# Designing a nanobody against a NIPSNAP domain-containing protein

How can a binder hold on to a surface that mixes acids, a base, aromatic rings and stretches of bare backbone? Charges need partners, rings need cover, and any polar group pulled out of water needs a new hydrogen bond. This is the problem posed by a partly helical site on a NIPSNAP domain-containing protein from Paenibacillus larvae.

Target sequence: MYKVFIEYKILEEFCEHYMDFMKIQTEKHGITWMEGTDQPLLFVELWDNVSLEEFETMKKERKAPSHPEWGKLEGWVKGGLSKLHIWHFKVL

Starting nanobody: QVQLVESGGALVQPGGSLRLSCAASGFTHKIAYIRWYRQAPGKEREWVAGMVVVDGRTSYEDSVKGRFTISRDDARNTVYLQMNSLKPEDTAVYYCNVLTRKDYWGQGTQVTVSS

Predicted structure:
């Protein structure tokens, strides 16, 4: 079983914009969506059951300003999509 | 009331240049991201260029990189797309897009590159 972990900080002035968008995305994709308890505006996404092949596609999409939905994060993430960190994990 | 008005679309010959403008008004939320899209007949709308407002960082679709430049005049609330070395493949309706909490779209301006 494999999971994807995604981490980034959101610019304070766009936090409401980001949260409105993510409420839709979390329901659509079944994402476990979390904020740091002592790191405000640090957000984490946990995605279940993502194969290595699916992860490579996801990584390209999540880093692409051209993506029709996820590309919006280029404007909201502190430092842009280059500061969105994404990893693939095997559950032991 | 939010308005985006594109202008500057025209018929030009291959190799020519054109500057598109997008006048923005009525925004009550901070603008995060400004983009240009284009749509050729029978094709899906495609992203062309983008500018992140907070730091001015720009990005471009590969086929226009080095030929097109996105810019902004903050004093006029106007976004530009400078298009150089135009090709017949650039023929499309060009749309301005502004992202705040949601996307706002202009009505589009027609660019035709033909001999």
């Amino acid at each position: 079983m494999y999971k994807v972990f995604i981490e980034y900080k959101i610019l304070e002035e766009f936090c409401e914009h980001y949260m409105d968008f993510m409420k839709i995305q979390t329901e659509k994709h079944g994402i476990t969506w979390m904020e740091g308890t002592d790191q405000p505006l640090l957000f984490v996404e946990l995605w279940d059951n993502v194969s290595l092949e699916e992860f490579e596609t996801m990584k390209k999409e999540r880093k692409a300003p051209s993506h029709p939905e996820w590309g919006k994060l280029e404007g909201w993430v502190k430092g842009g999509l280059s500061k969105l960190h994404i990893w693939h994990f095997k559950v032991l | 009331q939010v308005q985006l008005v594109e202008s500057g679309g025209a018929l030009v010959q291959p190799g020519g240049s054109l500057r598109l403008s997008c006048a923005a008004s009525g925004f009550t939320h901070k603008i995060a991201y400004i983009r240009w899209y284009r749509q050729a007949p029978g094709k899906e709308r495609e992203w062309v260029a983008g500018m992140v407002v907070v730091d001015g960082r720009t990005s471009y679709e590969d086929s226009v990189k080095g030929r097109f430049t996105i810019s902004r005049d903050d004093a006029r609330n106007t976004v530009y797309l400078q298009m150089n070395s135009l090709k017949p493949e650039d023929t499309a309706v060009y749309y301005c897009n502004v992202l705040t909490r949601k996307d706002y779209w202009g009505q589009g301006t027609q660019v035709t590159v033909s001999s």

Every structure and binding outcome described here is computed, not measured. Residues are numbered sequentially along each chain, not by an antibody scheme. Each candidate carries substitutions in the binder and is compared with the template, the best design so far.

## CDR1 and its neighbours

Q: Binder R35, in CDR1, only grazes target K72. What does R35Y do?

A: Predicted binding is greatly reduced, and no reliable pose emerges. So faint a contact does not explain this, though a rigid ring may fit poorly where a flexible chain sat.

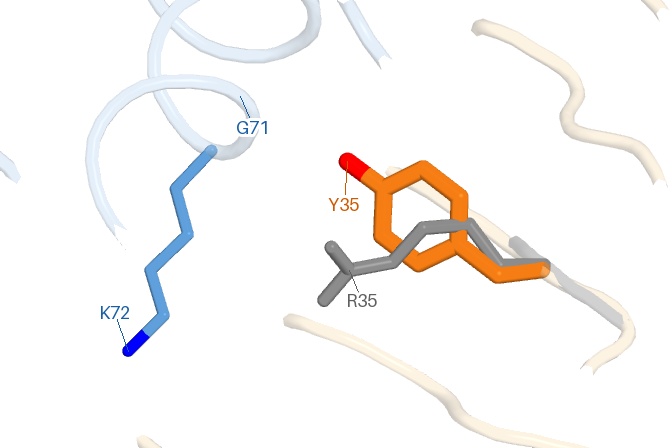
R35Y, overlaid on the template's pose near target G71 and K72, with the old side chain gray, the new one orange and target residues blue. Each close-up shows one of several predicted models, with close polar atoms joined by dashes; some don't hold up in repeat predictions, and the text doesn't count them.

Q: Binder Y33 rests on target E74 and G75, while R57 in CDR2 forms a salt bridge with that same glutamate. What follows from Y33N with R57P?

A: A large predicted loss, with no trustworthy placement. The pair removes both a ring and a charge from around target E74, so neither substitution can be blamed alone.

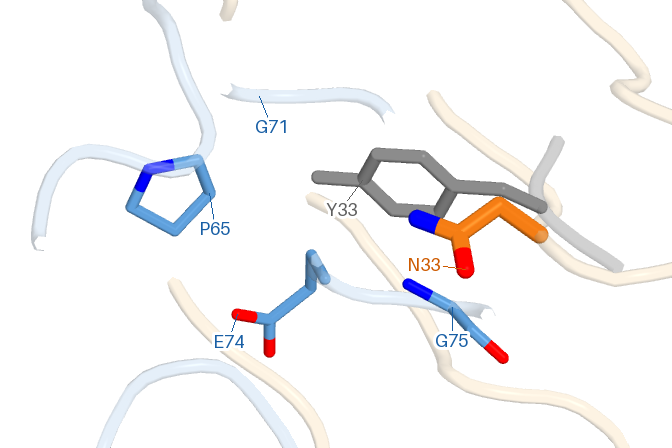
Y33N beside target P65, G71, E74 and G75.

Q: Binder I34 makes no lasting contact with the target. Does I34M matter?

A: Predicted binding is essentially unchanged. Methionine also stays clear of the target, and probably just replaces one hydrophobic filler with another.

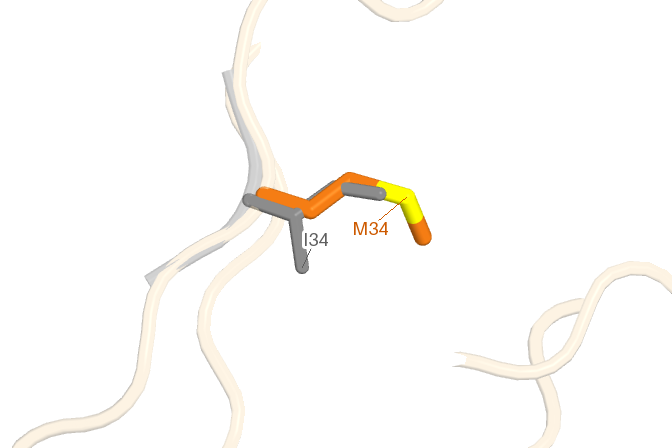
I34M, with no target residue close enough to draw.

## The CDR3 loop

Q: Binder T100 brushes target H17 and W76. Its neighbour R101 forms salt bridges with target E16 and D20 and leans on H17. How does T100R with R101S fare?

A: It is predicted to bind far worse, and its position is uncertain. Shifting the arginine by one place preserves net charge but may point it away from the acids. The new bulk at 100 could also be responsible.

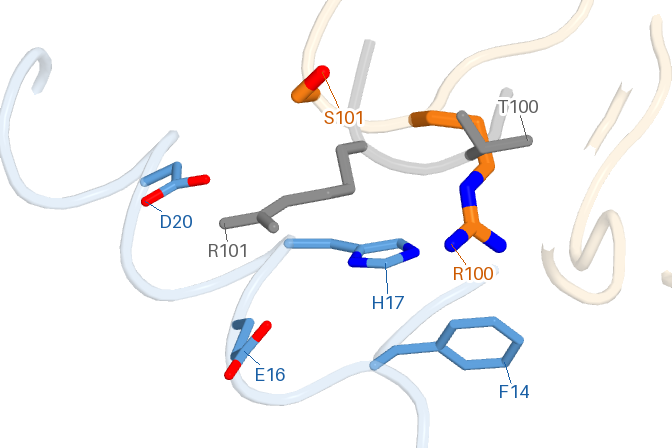
T100R and R101S, overlaid on the template's pose near target F14, E16, H17 and D20.

Q: Binder D103 forms a salt bridge with target K72. What happens with D103L?

A: Predicted binding drops sharply, and no convincing complex forms. Leucine is similar in shape but uncharged, so the lysine presumably loses its partner.

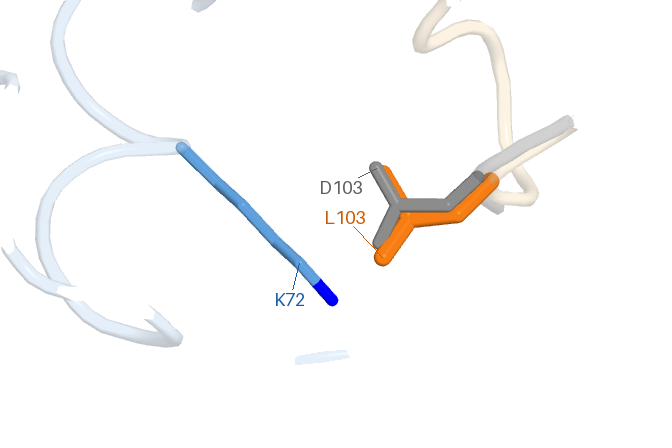
D103L, overlaid on the template's pose near target K72.

## CDR2 and the flanking loops

Q: Binder T58, in CDR2, has no steady hold on the target. What is the effect of T58P?

A: Predicted binding stays about the same. Proline makes no steady contact either, and the backbone here apparently accepts its constraint.

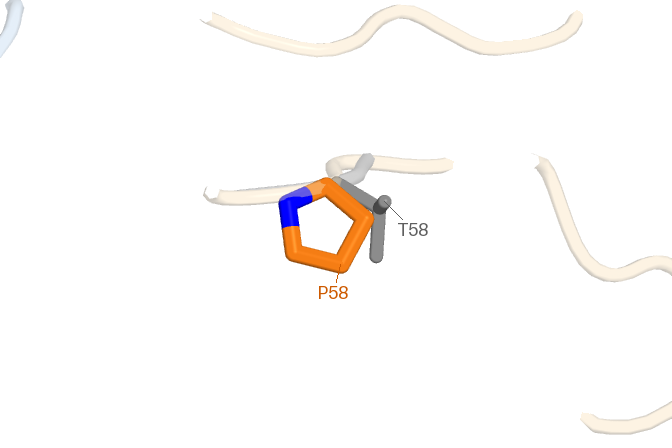
T58P, with no target residue near enough to show.

Q: Binder V53 has no consistent target contact, and T100 lightly touches target H17 and W76. What comes of V53T with T100S?

A: Predicted binding is improved, and this candidate becomes the template. Binder T53 now grazes target F14, S100 still brushes H17, and binder V54 settles against target L11. The loops may seat a little differently, but the credit cannot be divided between the substitutions.

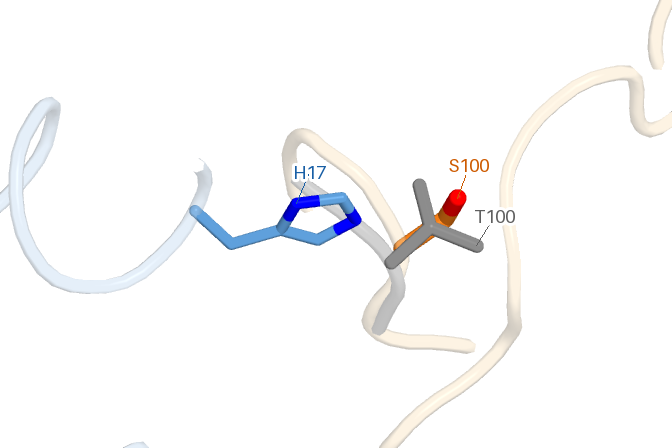
T100S beside target H17.

Q: Binder I34 still lacks a steady target contact. What about the larger ring of I34F?

A: There is no real predicted change, so isoleucine stays. Phenylalanine does not engage the target, although binder K30 gains a backbone hydrogen bond to target H17. Position 34 seems to tolerate hydrophobic residues of several shapes.

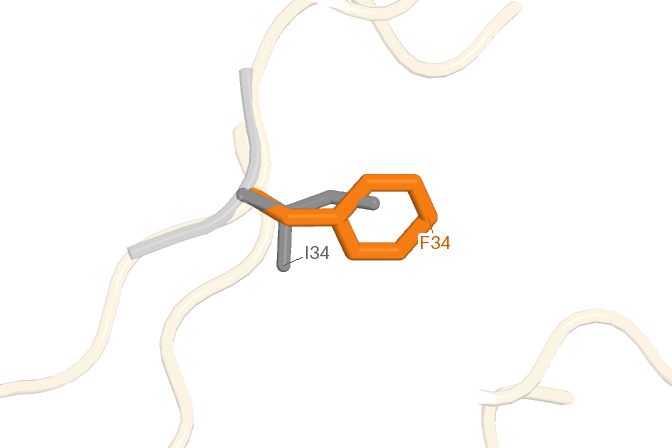
I34F, with no target residue within drawing range.

Q: In this template, binder R57 pairs with target E74 and also lies against G79. How does R57Q compare?

A: The candidate is predicted to bind much more weakly, with no dependable pose. Glutamine can form hydrogen bonds but is shorter and neutral. The lost salt bridge is the likely cause, which also fits the earlier candidate containing R57P.

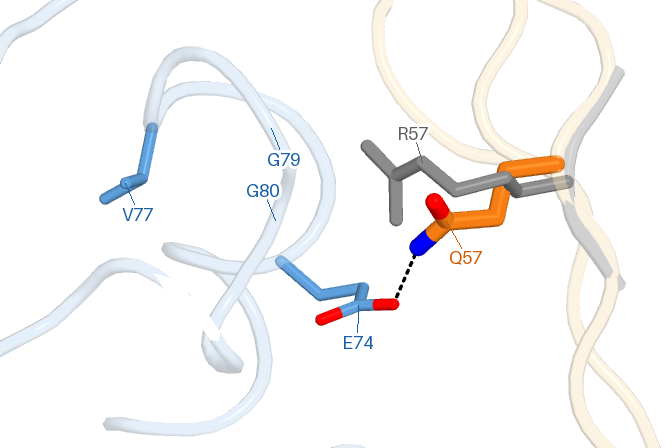
R57Q near target E74, V77, G79 and G80.

Q: Binder T53 skims target F14, and D103 pairs with target K72. Where does T53N with D103N lead?

A: To a large predicted loss and an unresolved binding position. Asparagine keeps the shape of aspartate without its charge. Given D103L, that is the natural suspect, though T53N may contribute.

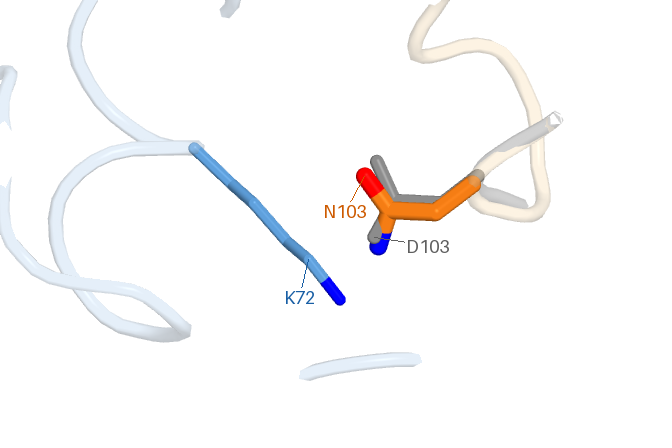
D103N, overlaid on the template's pose near target K72.

## Around the target helix from G71 to W76

Q: Binder Y33 lays its ring over target E74 and G75. What does Y33Q bring?

A: A large predicted gain, making this the new template. Glutamine keeps both contacts and adds hydrogen bonds to the backbone of target G71 and K72. Its slender chain probably delivers an amide to backbone groups that the ring left unpaired. Asparagine may be too short for this, but it was tried only alongside R57P.

Elsewhere, binder K30 gains a backbone hydrogen bond to target H17, while binder A32 and R57 lose touch with target G75 and G79, respectively.

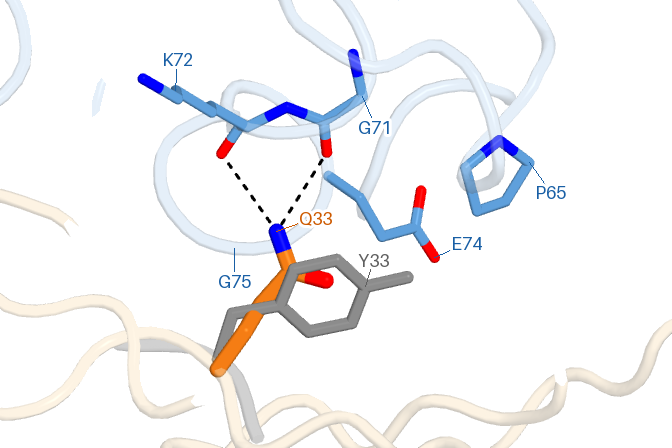
Y33Q among target P65, G71, K72, E74 and G75.

Q: Binder Q33 now bonds to the backbone of target G71 and K72 and rests on E74 and G75. What is the result of Q33F?

A: Predicted binding is greatly reduced. Phenylalanine retains only the contact with target E74. With both aromatic residues trailing glutamine, backbone hydrogen bonding appears to matter more here than a broad surface.

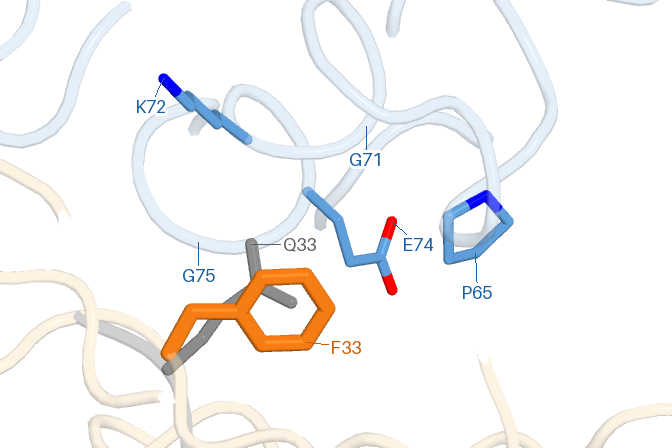
Q33F among target P65, G71, K72, E74 and G75.

Q: Binder D103 retains its salt bridge to target K72. What changes with D103H?

A: This candidate is predicted to bind far worse. Histidine merely brushes target P68 and K72, and binder L99 loses contact with target W76. Binder R35 gains hydrogen bonds to the backbone of target P65 and G71, evidently without compensating. Every replacement tried at 103 removes the negative charge, suggesting that the charge is what counts.

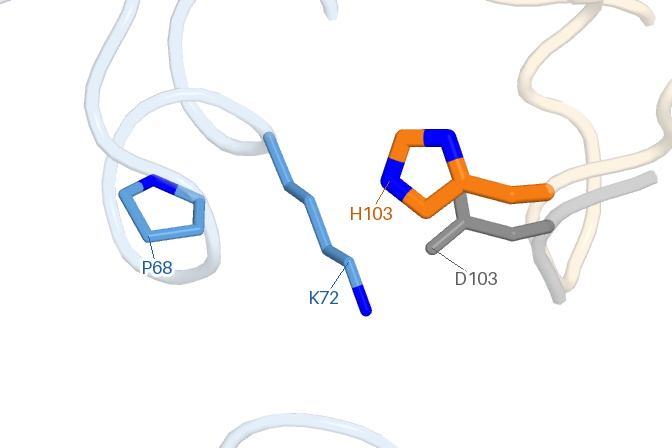
D103H near target P68 and K72.

Q: Binder V52, in CDR2, sits against target E74 and G75. What does the extra carbon of V52I do?

A: It brings a large predicted loss. Isoleucine touches the same residues, but binder Q33 no longer rests on target E74, and framework W47 leaves target P65. The fit is probably so close that added bulk displaces neighbouring contacts.

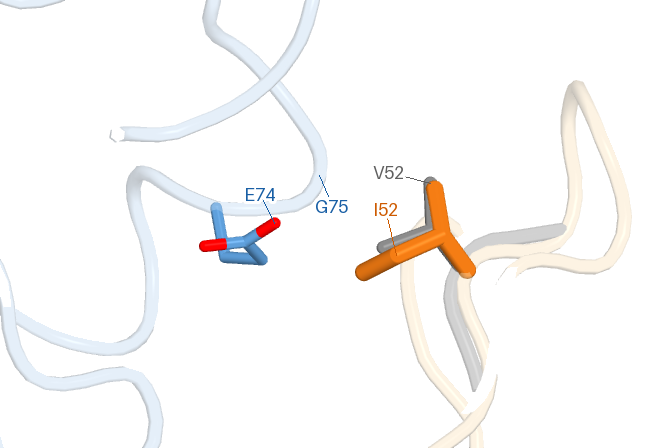
V52I against target E74 and G75.

## Around target L11 to D20

Q: Binder K30 lies on target E13 and F14 and makes a backbone hydrogen bond to H17, while V52 sits on target E74 and G75. How does K30L with V52Y turn out?

A: Predicted binding falls steeply, leaving no credible pose. Tyrosine could aggravate the crowding suspected with isoleucine, and leucine removes a positive charge near target E13. Their effects cannot be separated.

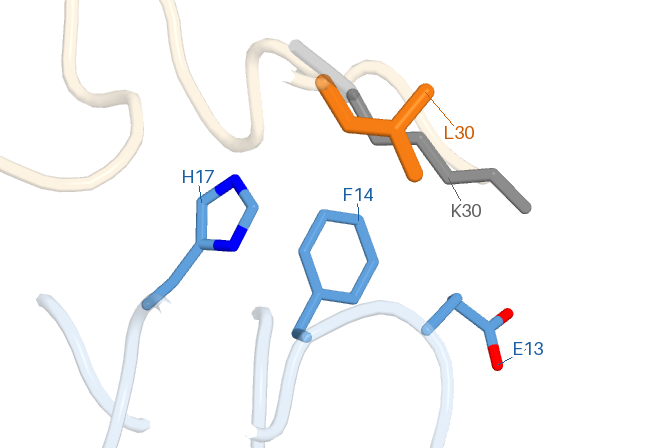
K30L near target E13, F14 and H17.

Q: Binder H29, in CDR1, makes only glancing contact with target H17. What does H29D do?

A: The candidate is predicted to bind better and becomes the template. Aspartate touches target H17 just as lightly, and binder K30 loses its backbone hydrogen bond to that residue. The contacts do not explain the gain, though an acid might suit the nearby histidine.

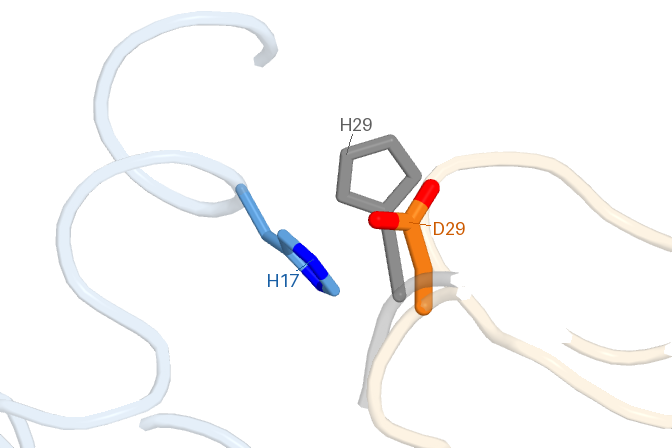
H29D beside target H17.

Q: Binder V54 rests on target L11, while R101 bridges target E16 and D20 and leans on H17. What follows from V54T with R101Y?

A: Predicted binding is reduced. Binder T54 contacts target F14 instead of L11. Binder Y101 keeps the contact with target H17 and hydrogen bonds to D20, but both salt bridges disappear. Lost charge pairing is a plausible cause, although V54T may share responsibility.

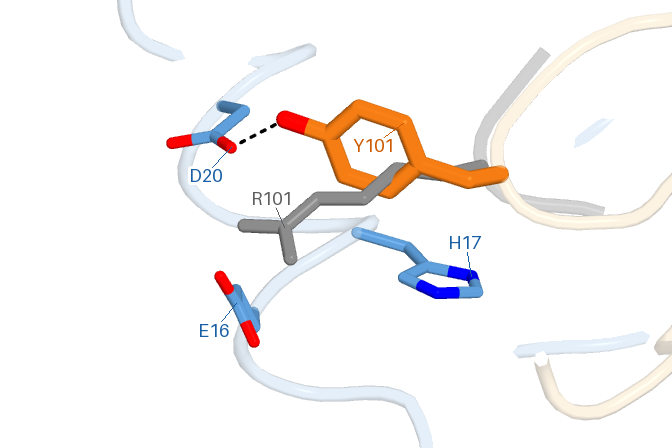
R101Y near target E16, H17 and D20.

## What this target wants from a binder

The best design carries H29D, Y33Q, V53T and T100S. It is predicted to bind far more tightly than the starting nanobody, and its interface is modelled with confidence.

Final nanobody: QVQLVESGGALVQPGGSLRLSCAASGFTDKIAQIRWYRQAPGKEREWVAGMVTVDGRTSYEDSVKGRFTISRDDARNTVYLQMNSLKPEDTAVYYCNVLSRKDYWGQGTQVTVSS

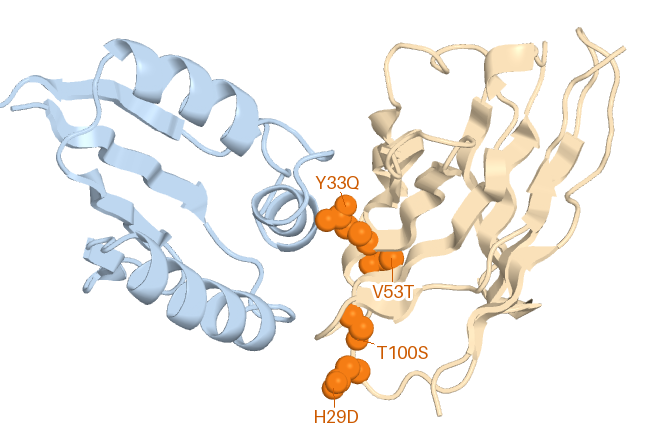
The final complex, with the target pale blue, the binder pale orange and side chains that differ from the start shown as orange spheres.

The predictions favor a binder that matches the site's charges: D103 for target K72, R57 for target E74, and R101 for target E16 and D20. The case for R101 is less direct, since it was never changed alone. At the helix backbone, they favor glutamine at binder position 33, bonding to target G71 and K72, with a compact valine at 52 against target E74 and G75.

Around this core, binder K30 and A32 cover target F14, V54 meets L11, W47 rests on P65 and S66, and L99 lies along K72. Aspartate at binder position 29 and the T53 and S100 pair are also favored, for less clear reasons, while positions 34 and 58 tolerate the substitutions tried.

The predictions argue against neutralizing the salt bridges, placing an aromatic ring at 33, enlarging 52 or putting tyrosine at 35.